Interviewer: The target is a bacterial DUF5666 domain-containing protein: MKHLIGMLLLAGTVLSASPSIQAGEEFYGTIEKRPEGKVGTWTIGGREVVVTEKTKLEEDEGPLVVGACVEVEYEGDSVEEIETEKPEKCRKGRNPS

The starting antibody Fv, numbered sequentially along its heavy (HC) and light (LC) chains, is: VH: QVQLVQSGAEVKKPGSSVKVSCKASGGISDFFYFSWVRQAPGQGLEWMGWILLSTGFANYAQKFQGRVIITADESSNTAYMELNSLKSEDTAVYYCAKLKYFTYDSPPYDYGNYLDIWGQGTMVTVSS VL: DIVLTQTPLSLPVSLGDQASISCRSSQSVLDSNGNNLLHWYLQKPGQSPKLLIYKASNRFSGVPDRFSGSGSGTDFTLKISRVEAEDLGVYFCSQSYYDPPITFGAGTKLELK

Backbone model:
Amino acid sequence: MKHLIGMLLLAGTVLSASPSIQAGEEFYGTIEKRPEGKVGTWTIGGREVVVTEKTKLEEDEGPLVVGACVEVEYEGDSVEEIETEKPEKCRKGRNPS
Amino acid sequence: QVQLVQSGAEVKKPGSSVKVSCKASGGISDFFYFSWVRQAPGQGLEWMGWILLSTGFANYAQKFQGRVIITADESSNTAYMELNSLKSEDTAVYYCAKLKYFTYDSPPYDYGNYLDIWGQGTMVTVSS
Amino acid sequence: DIVLTQTPLSLPVSLGDQASISCRSSQSVLDSNGNNLLHWYLQKPGQSPKLLIYKASNRFSGVPDRFSGSGSGTDFTLKISRVEAEDLGVYFCSQSYYDPPITFGAGTKLELK
Repeated sequence: MKHLIGMLLLAGTVLSASPSIQAGEEFYGTIEKRPEGKVGTWTIGGREVVVTEKTKLEEDEGPLVVGACVEVEYEGDSVEEIETEKPEKCRKGRNPS
Repeated sequence: QVQLVQSGAEVKKPGSSVKVSCKASGGISDFFYFSWVRQAPGQGLEWMGWILLSTGFANYAQKFQGRVIITADESSNTAYMELNSLKSEDTAVYYCAKLKYFTYDSPPYDYGNYLDIWGQGTMVTVSS
Repeated sequence: DIVLTQTPLSLPVSLGDQASISCRSSQSVLDSNGNNLLHWYLQKPGQSPKLLIYKASNRFSGVPDRFSGSGSGTDFTLKISRVEAEDLGVYFCSQSYYDPPITFGAGTKLELK
């Protein structure tokens, strides 16, 4: 009477799925709320946008103030850049489909 | 030199609405903010909100949220303040003023947020 | 909201007197750039308010040098070195520390004895 089976570890080499490299998503929106400084949660075009020390801020078309039109660019889940844009990029003339 | 000229005095009944205009003339900058401030007779100053002319984005004092509508017409450099559901305590002089959002108009920007140019005021009287 | 407390509410003076008006903020109005976002306005009788001092200590264009502002954080002072008749009226402090609301003090009436 022999009872000896070691537990079989499934030792398949699982290829880690390649990290999903998301192309930079971007959107235009008006800054509705921001912290006094840079870092924190901004509200832009009705979306909450988490800004960190790594986020690039570009003010070539004017200051990043409440009421200004901006473009937000993501890399993955993090915000890569916020840039002021001309007001027409944010106008309510855009209809779906 | 920027100047702000407001519409004339108004007499209103309780429950009605009033719409005051403020026209800017002179050198209008790309980042031109209108602010609205009121003063009841014998009272202090009360900020109501502001609007950025170029985007039409308005920001309101909490007290007036839901009763005040601030709009702007960029083609005429004119802002409007509409106050709805008027009560006798809304009797006041209504001022528009230019909000200097930054001290400087170029990078690096520096926070200002002061009212440098004021309109002449518009008396709104609410009485039965 | 940031509450501004002005003292005194009434300041009787003789022409040529020095005048001093205090404004205390319920919380600091010093921003991360080192700016004190506190401003002073004068409303002369029958007129609109006019800006005198911005960011605590900077005189606005055309304001005489007898006006000076000082203070930081929560405590601010407006001084008039020698009061002239054109200085009579109501003085308001105002804060604009990051994001609304902008608030005003109750005012200080500078008037002749």

Designer: All structures and binding outcomes here are computed predictions, not measurements.

Interviewer: How would binding shift with LC Y98F+I102W?

Designer: It would probably strengthen, making this the baseline. LC Tyr98 has no steady contact, whereas Phe98 rests against target Pro35 and Glu36. LC position 102 makes no lasting contact either way, and HC Tyr33 loses its hydrogen bond to target Val66. The new packing may explain the gain, but neither substitution is isolated.

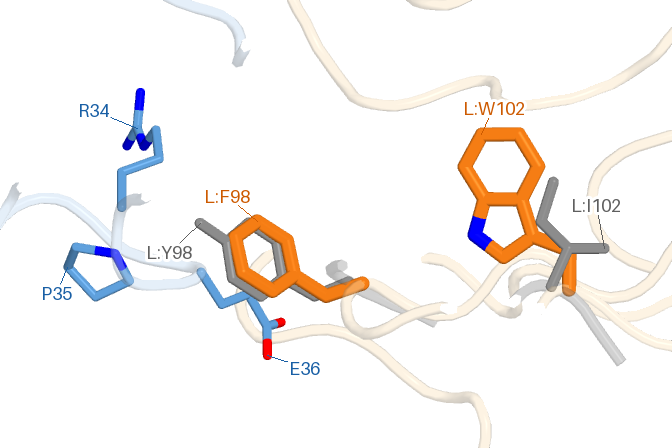
LC Y98F+I102W with target Arg34, Pro35 and Glu36, showing old side chains in gray, new ones in orange and target residues in blue. Throughout, dashed lines are the polar contacts of just the one model drawn; the description keeps to bonds found in a majority of the models.

Interviewer: Does HC T55S+Y111K with LC D31H+F98N enhance binding?

Designer: No, predicted binding falls sharply. In the baseline, HC Thr55 hydrogen-bonds to the target's Gly67 backbone, and LC Phe98 covers target Pro35 and Glu36. Smaller polar replacements may sacrifice packing, but the variant cannot be placed reliably.

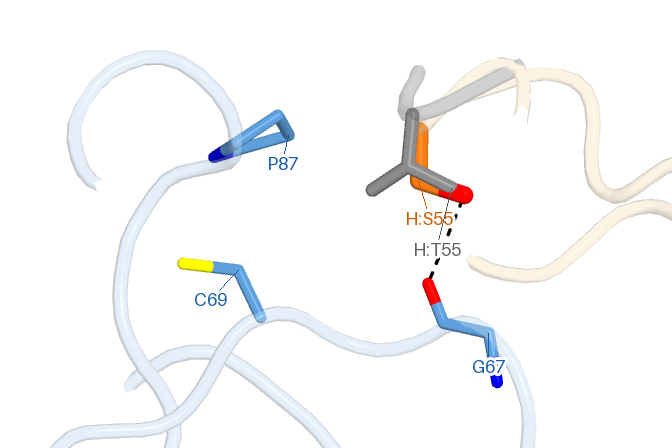
HC T55S with target Gly67, Cys69 and Pro87.

Interviewer: Predict the consequence of HC S54K+F102I+Y109M with LC Y97I.

Designer: Probably much weaker engagement. Three interface rings go: HC Phe102 and Tyr109, both against target Pro63, and LC Tyr97, hydrogen-bonded to target Glu36. Their loss is a plausible cause, though no dependable structure shows what the replacements do.

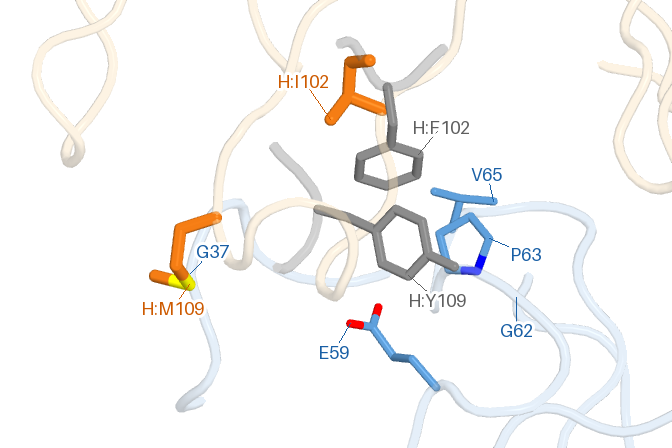
HC F102I+Y109M laid onto the baseline pose, with target Glu59, Gly62, Pro63 and Val65.

Interviewer: Where does HC Y109G with LC S32I land relative to the baseline?

Designer: Below it in predicted binding. Glycine gives up HC Tyr109's packing against target Glu59, Gly62 and Pro63, and HC Thr103 takes over the contacts of HC Phe102. LC Ile32 keeps the backbone hydrogen bond to target Glu36 but cannot make serine's side-chain bond.

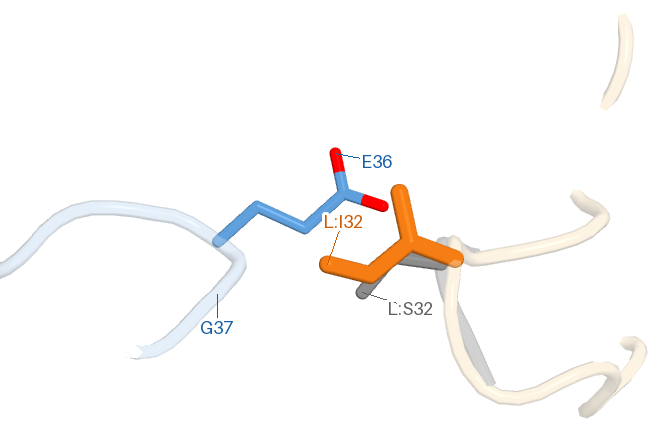
LC S32I with target Glu36 and Gly37.

Interviewer: Does HC T55Y+Y111W make the binder stick better?

Designer: No, modelled binding is far worse. HC Thr55 fits against target Gly67 and Pro87, while HC Tyr111 only grazes target Glu36. Larger rings might crowd the interface, but the variant's placement is too uncertain to tell.

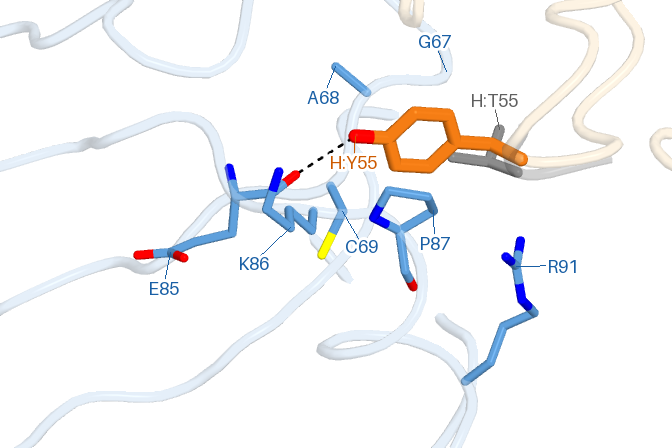
HC T55Y with target residues including Gly67, Pro87 and Arg91.

Interviewer: Does HC F31Y+P107G+D110S with LC S32I hold the target more firmly?

Designer: Yes, more firmly in the prediction, and it becomes the baseline. HC Phe31 lies against target Gly62, Pro63 and Ala68. Tyr31, with its added hydroxyl, hydrogen-bonds to the target backbone at Cys69 and Glu85. The binder shifts, and HC Asp30 gains a salt bridge to target Lys86, while HC Thr55 loses its hydrogen bond. The other substituted residues add no contacts, so HC Tyr31 is a plausible but unproven contributor.

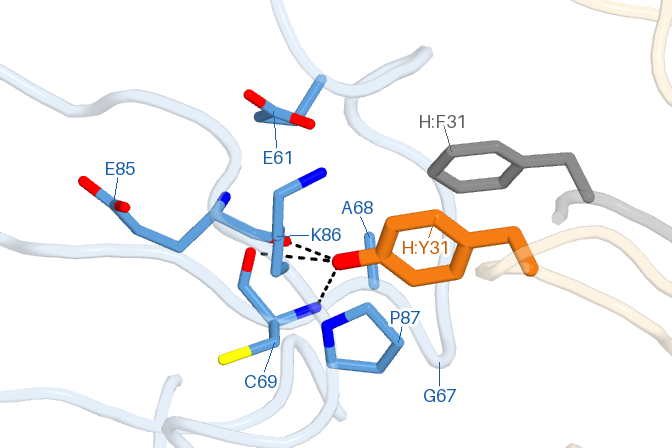
HC F31Y with target Ala68, Cys69, Glu85 and Pro87.

Interviewer: How would binding shift with HC F33Y reversed, that is, Y33F+P108G+Y109G?

Designer: It would probably strengthen, and this becomes the baseline. HC Pro108 and Tyr109 lean on target Leu57. As glycines, they make backbone hydrogen bonds to target Lys38 and Arg34, respectively, perhaps because the loop can bend closer. HC position 33 stays marginal. HC Y109G also appears in an earlier losing variant, so its value may depend on its neighbours and the pose.

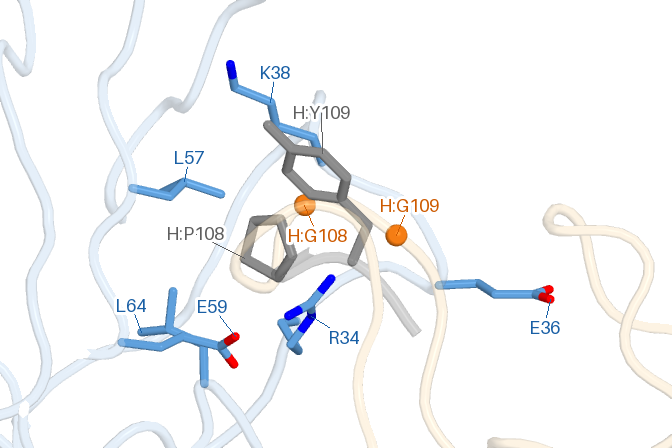
HC P108G+Y109G with target Arg34, Lys38 and Leu57.

Interviewer: Does HC F57I with LC D31N+I32N enhance binding?

Designer: No, it greatly reduces predicted binding. HC Phe57 spans target Thr30, Glu32 and Gly67, a surface that isoleucine only skims. LC Asn32 loses the backbone bond to target Glu36, and the binder shifts. Either loss could matter.

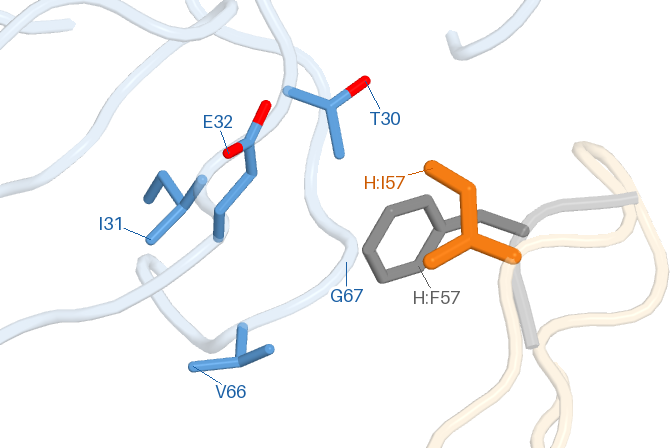
HC F57I with target Thr30, Glu32 and Gly67.

Interviewer: What do you predict for HC F57K+Y101I+T103M+Y111V?

Designer: Probably far weaker engagement, with no trustworthy bound arrangement. Besides HC Phe57, this removes HC Tyr101 and Tyr111 from target Val65, and the HC Thr103 hydroxyl that bonds to target Glu59. The replacements presumably cannot reproduce that mix of flat surfaces and hydrogen bonds.

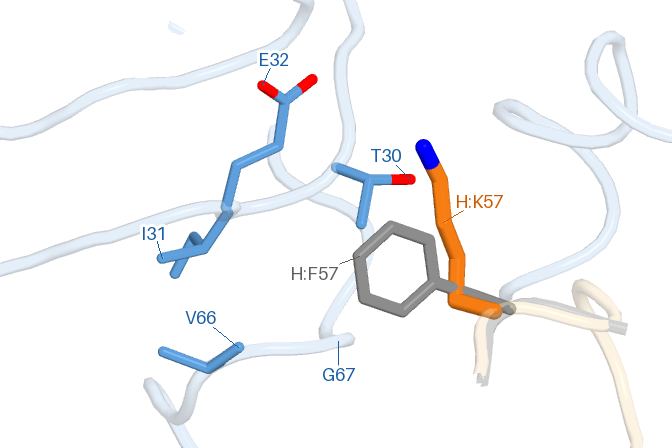
HC F57K laid onto the baseline pose, with target Thr30, Glu32 and Gly67.

Interviewer: Does HC T55L+F57W+G108R with LC D31L improve binding?

Designer: No, computed binding is much worse, and the new contacts are unresolved. Bulkier residues may fit poorly where HC Thr55 meets target Pro87 and HC Phe57 meets target Gly67. Arginine could also disfavor the bend that lets HC Gly108 pair with the target's Lys38 backbone.

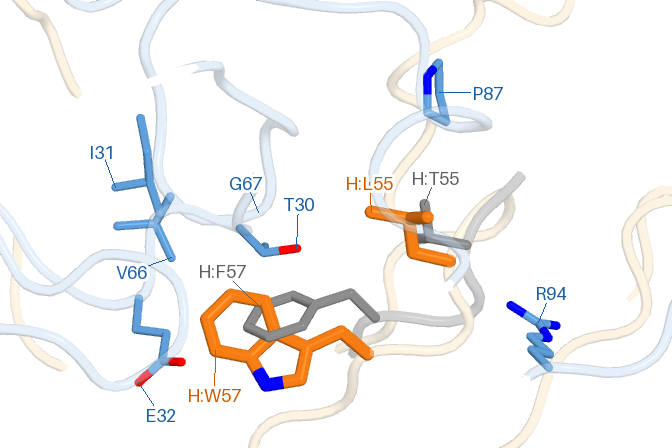
HC T55L+F57W with target Thr30, Glu32, Gly67 and Pro87.

Interviewer: I'm curious whether HC Y31F+G107P with LC I32S grips more firmly.

Designer: No, far less firmly, by prediction. These reversions remove HC Tyr31's bonds to target Cys69 and Glu85, HC Gly107's to target Arg34 and Glu59, and LC Ile32's to target Glu36. HC Gly108 picks up its neighbour's bonds, but the HC Asp30 salt bridge disappears.

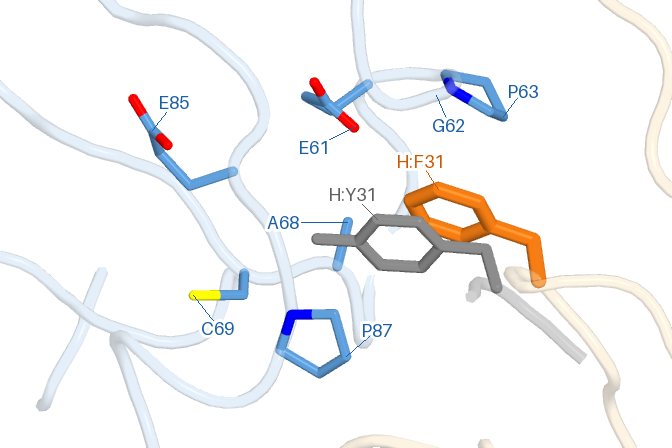
HC Y31F with target Pro63, Cys69 and Glu85.

Interviewer: Where does LC I32F+F98Y land?

Designer: Far below the baseline in predicted binding. LC Phe32 still touches target Glu36 but loses the backbone bond, and LC Tyr98 lacks Phe98's contact with target Arg34. HC Thr103 and Gly107 also lose hydrogen bonds, suggesting that the disturbance spreads between chains.

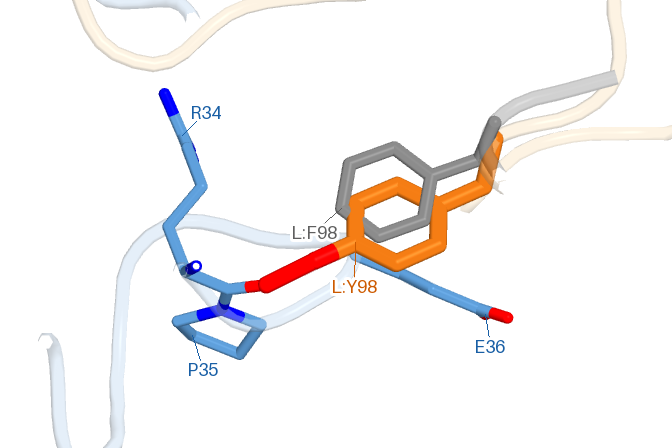
LC F98Y with target Arg34, Pro35 and Glu36.

Interviewer: How would binding respond to HC F33Y+Y101F+Y111D?

Designer: It would likely weaken greatly. HC Tyr111 lies against target Arg34 and Val65 and bonds to the Val66 backbone. Aspartate instead sits by target Glu36, where like charges may repel. HC Tyr33 and Phe101 both contact target Val65, so HC position 111 is the likeliest cause.

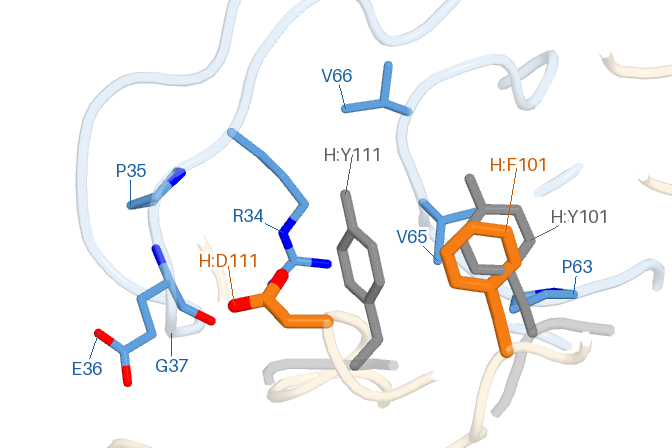
HC Y101F+Y111D with target Arg34, Glu36, Val65 and Val66.

Interviewer: Does HC F33Y+G107P+G112R with LC Y97K enhance binding?

Designer: No, expected binding drops steeply. Proline, rigid and lacking a backbone NH, loses HC Gly107's bonds to target Arg34 and Glu59. LC Lys97 loses tyrosine's bond to target Glu36 and forms no salt bridge. HC Arg112 makes only glancing contact, and a new bond from HC Tyr33 to target Val66 does not compensate.

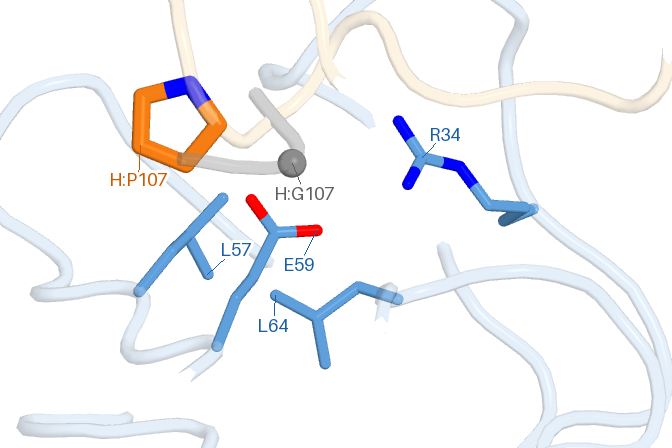
HC G107P with target Arg34, Leu57 and Glu59.

Interviewer: Predict the consequence of HC Y111F with LC Y97M.

Designer: Probably weaker engagement. HC Phe111 meets target Glu36, giving up tyrosine's contacts with target Arg34, Val65 and Val66. LC Met97 loses the hydrogen bond to target Glu36. Both hydroxyls look useful, though their effects are not separated.

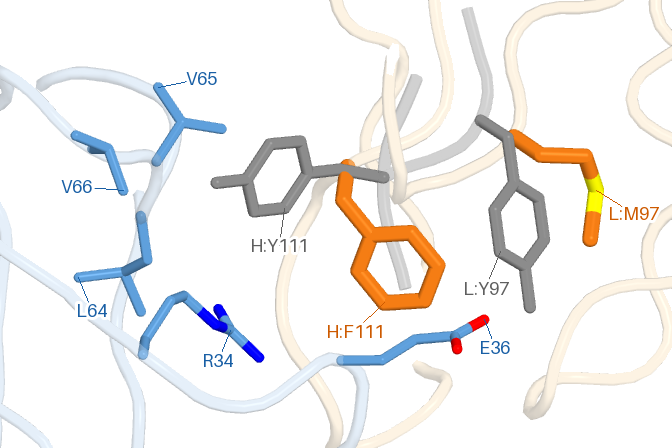
HC Y111F and LC Y97M with target Arg34, Glu36, Val65 and Val66.

Interviewer: Which design is best overall?

Designer: The one carrying HC F31Y+Y33F+P107G+P108G+Y109G+D110S and LC S32I+Y98F+I102W. It is predicted to bind far better than the start, with a confidently modelled interface.

Its sequence is: VH: QVQLVQSGAEVKKPGSSVKVSCKASGGISDYFFFSWVRQAPGQGLEWMGWILLSTGFANYAQKFQGRVIITADESSNTAYMELNSLKSEDTAVYYCAKLKYFTYDSGGGSYGNYLDIWGQGTMVTVSS VL: DIVLTQTPLSLPVSLGDQASISCRSSQSVLDINGNNLLHWYLQKPGQSPKLLIYKASNRFSGVPDRFSGSGSGTDFTLKISRVEAEDLGVYFCSQSYFDPPWTFGAGTKLELK

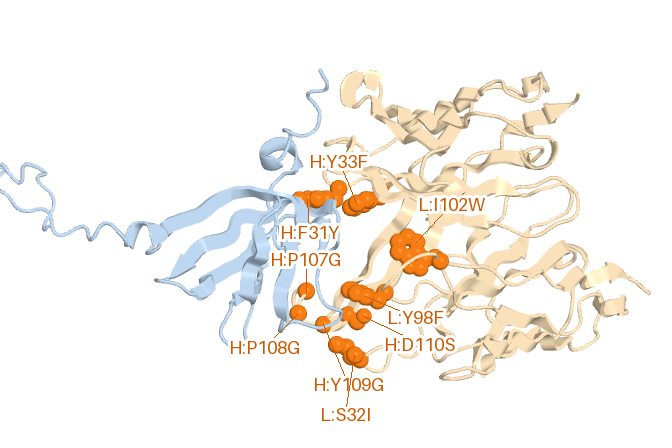
The final complex, with the target pale blue, the binder pale orange and side chains that differ from the start as orange spheres.

Interviewer: What does this target want from a binder?

Designer: The predictions favor aromatic packing combined with hydrogen bonds to exposed target backbone. That means tyrosine at HC 31 for target Cys69 and Glu85, tyrosines at HC 101 and 111 around target Val65, and HC Trp50 and Phe57 by target Gly67. Glycines at HC 107 to 109 offer backbone bonds to target Arg34, Lys38 and Glu59. HC Ser110 and LC Ile32, Tyr97 and Phe98 surround target Glu36, while acidic HC Asp30 and Glu74 pair with target Lys86 and Arg91.

Because the substitutions come in groups, single-position rules remain inferences. Still, the predictions argue against stiffening the glycine loop, enlarging HC Thr55, replacing HC Phe57 or LC Phe98, and trading the hydrogen-bonding tyrosines for charged or purely hydrophobic side chains.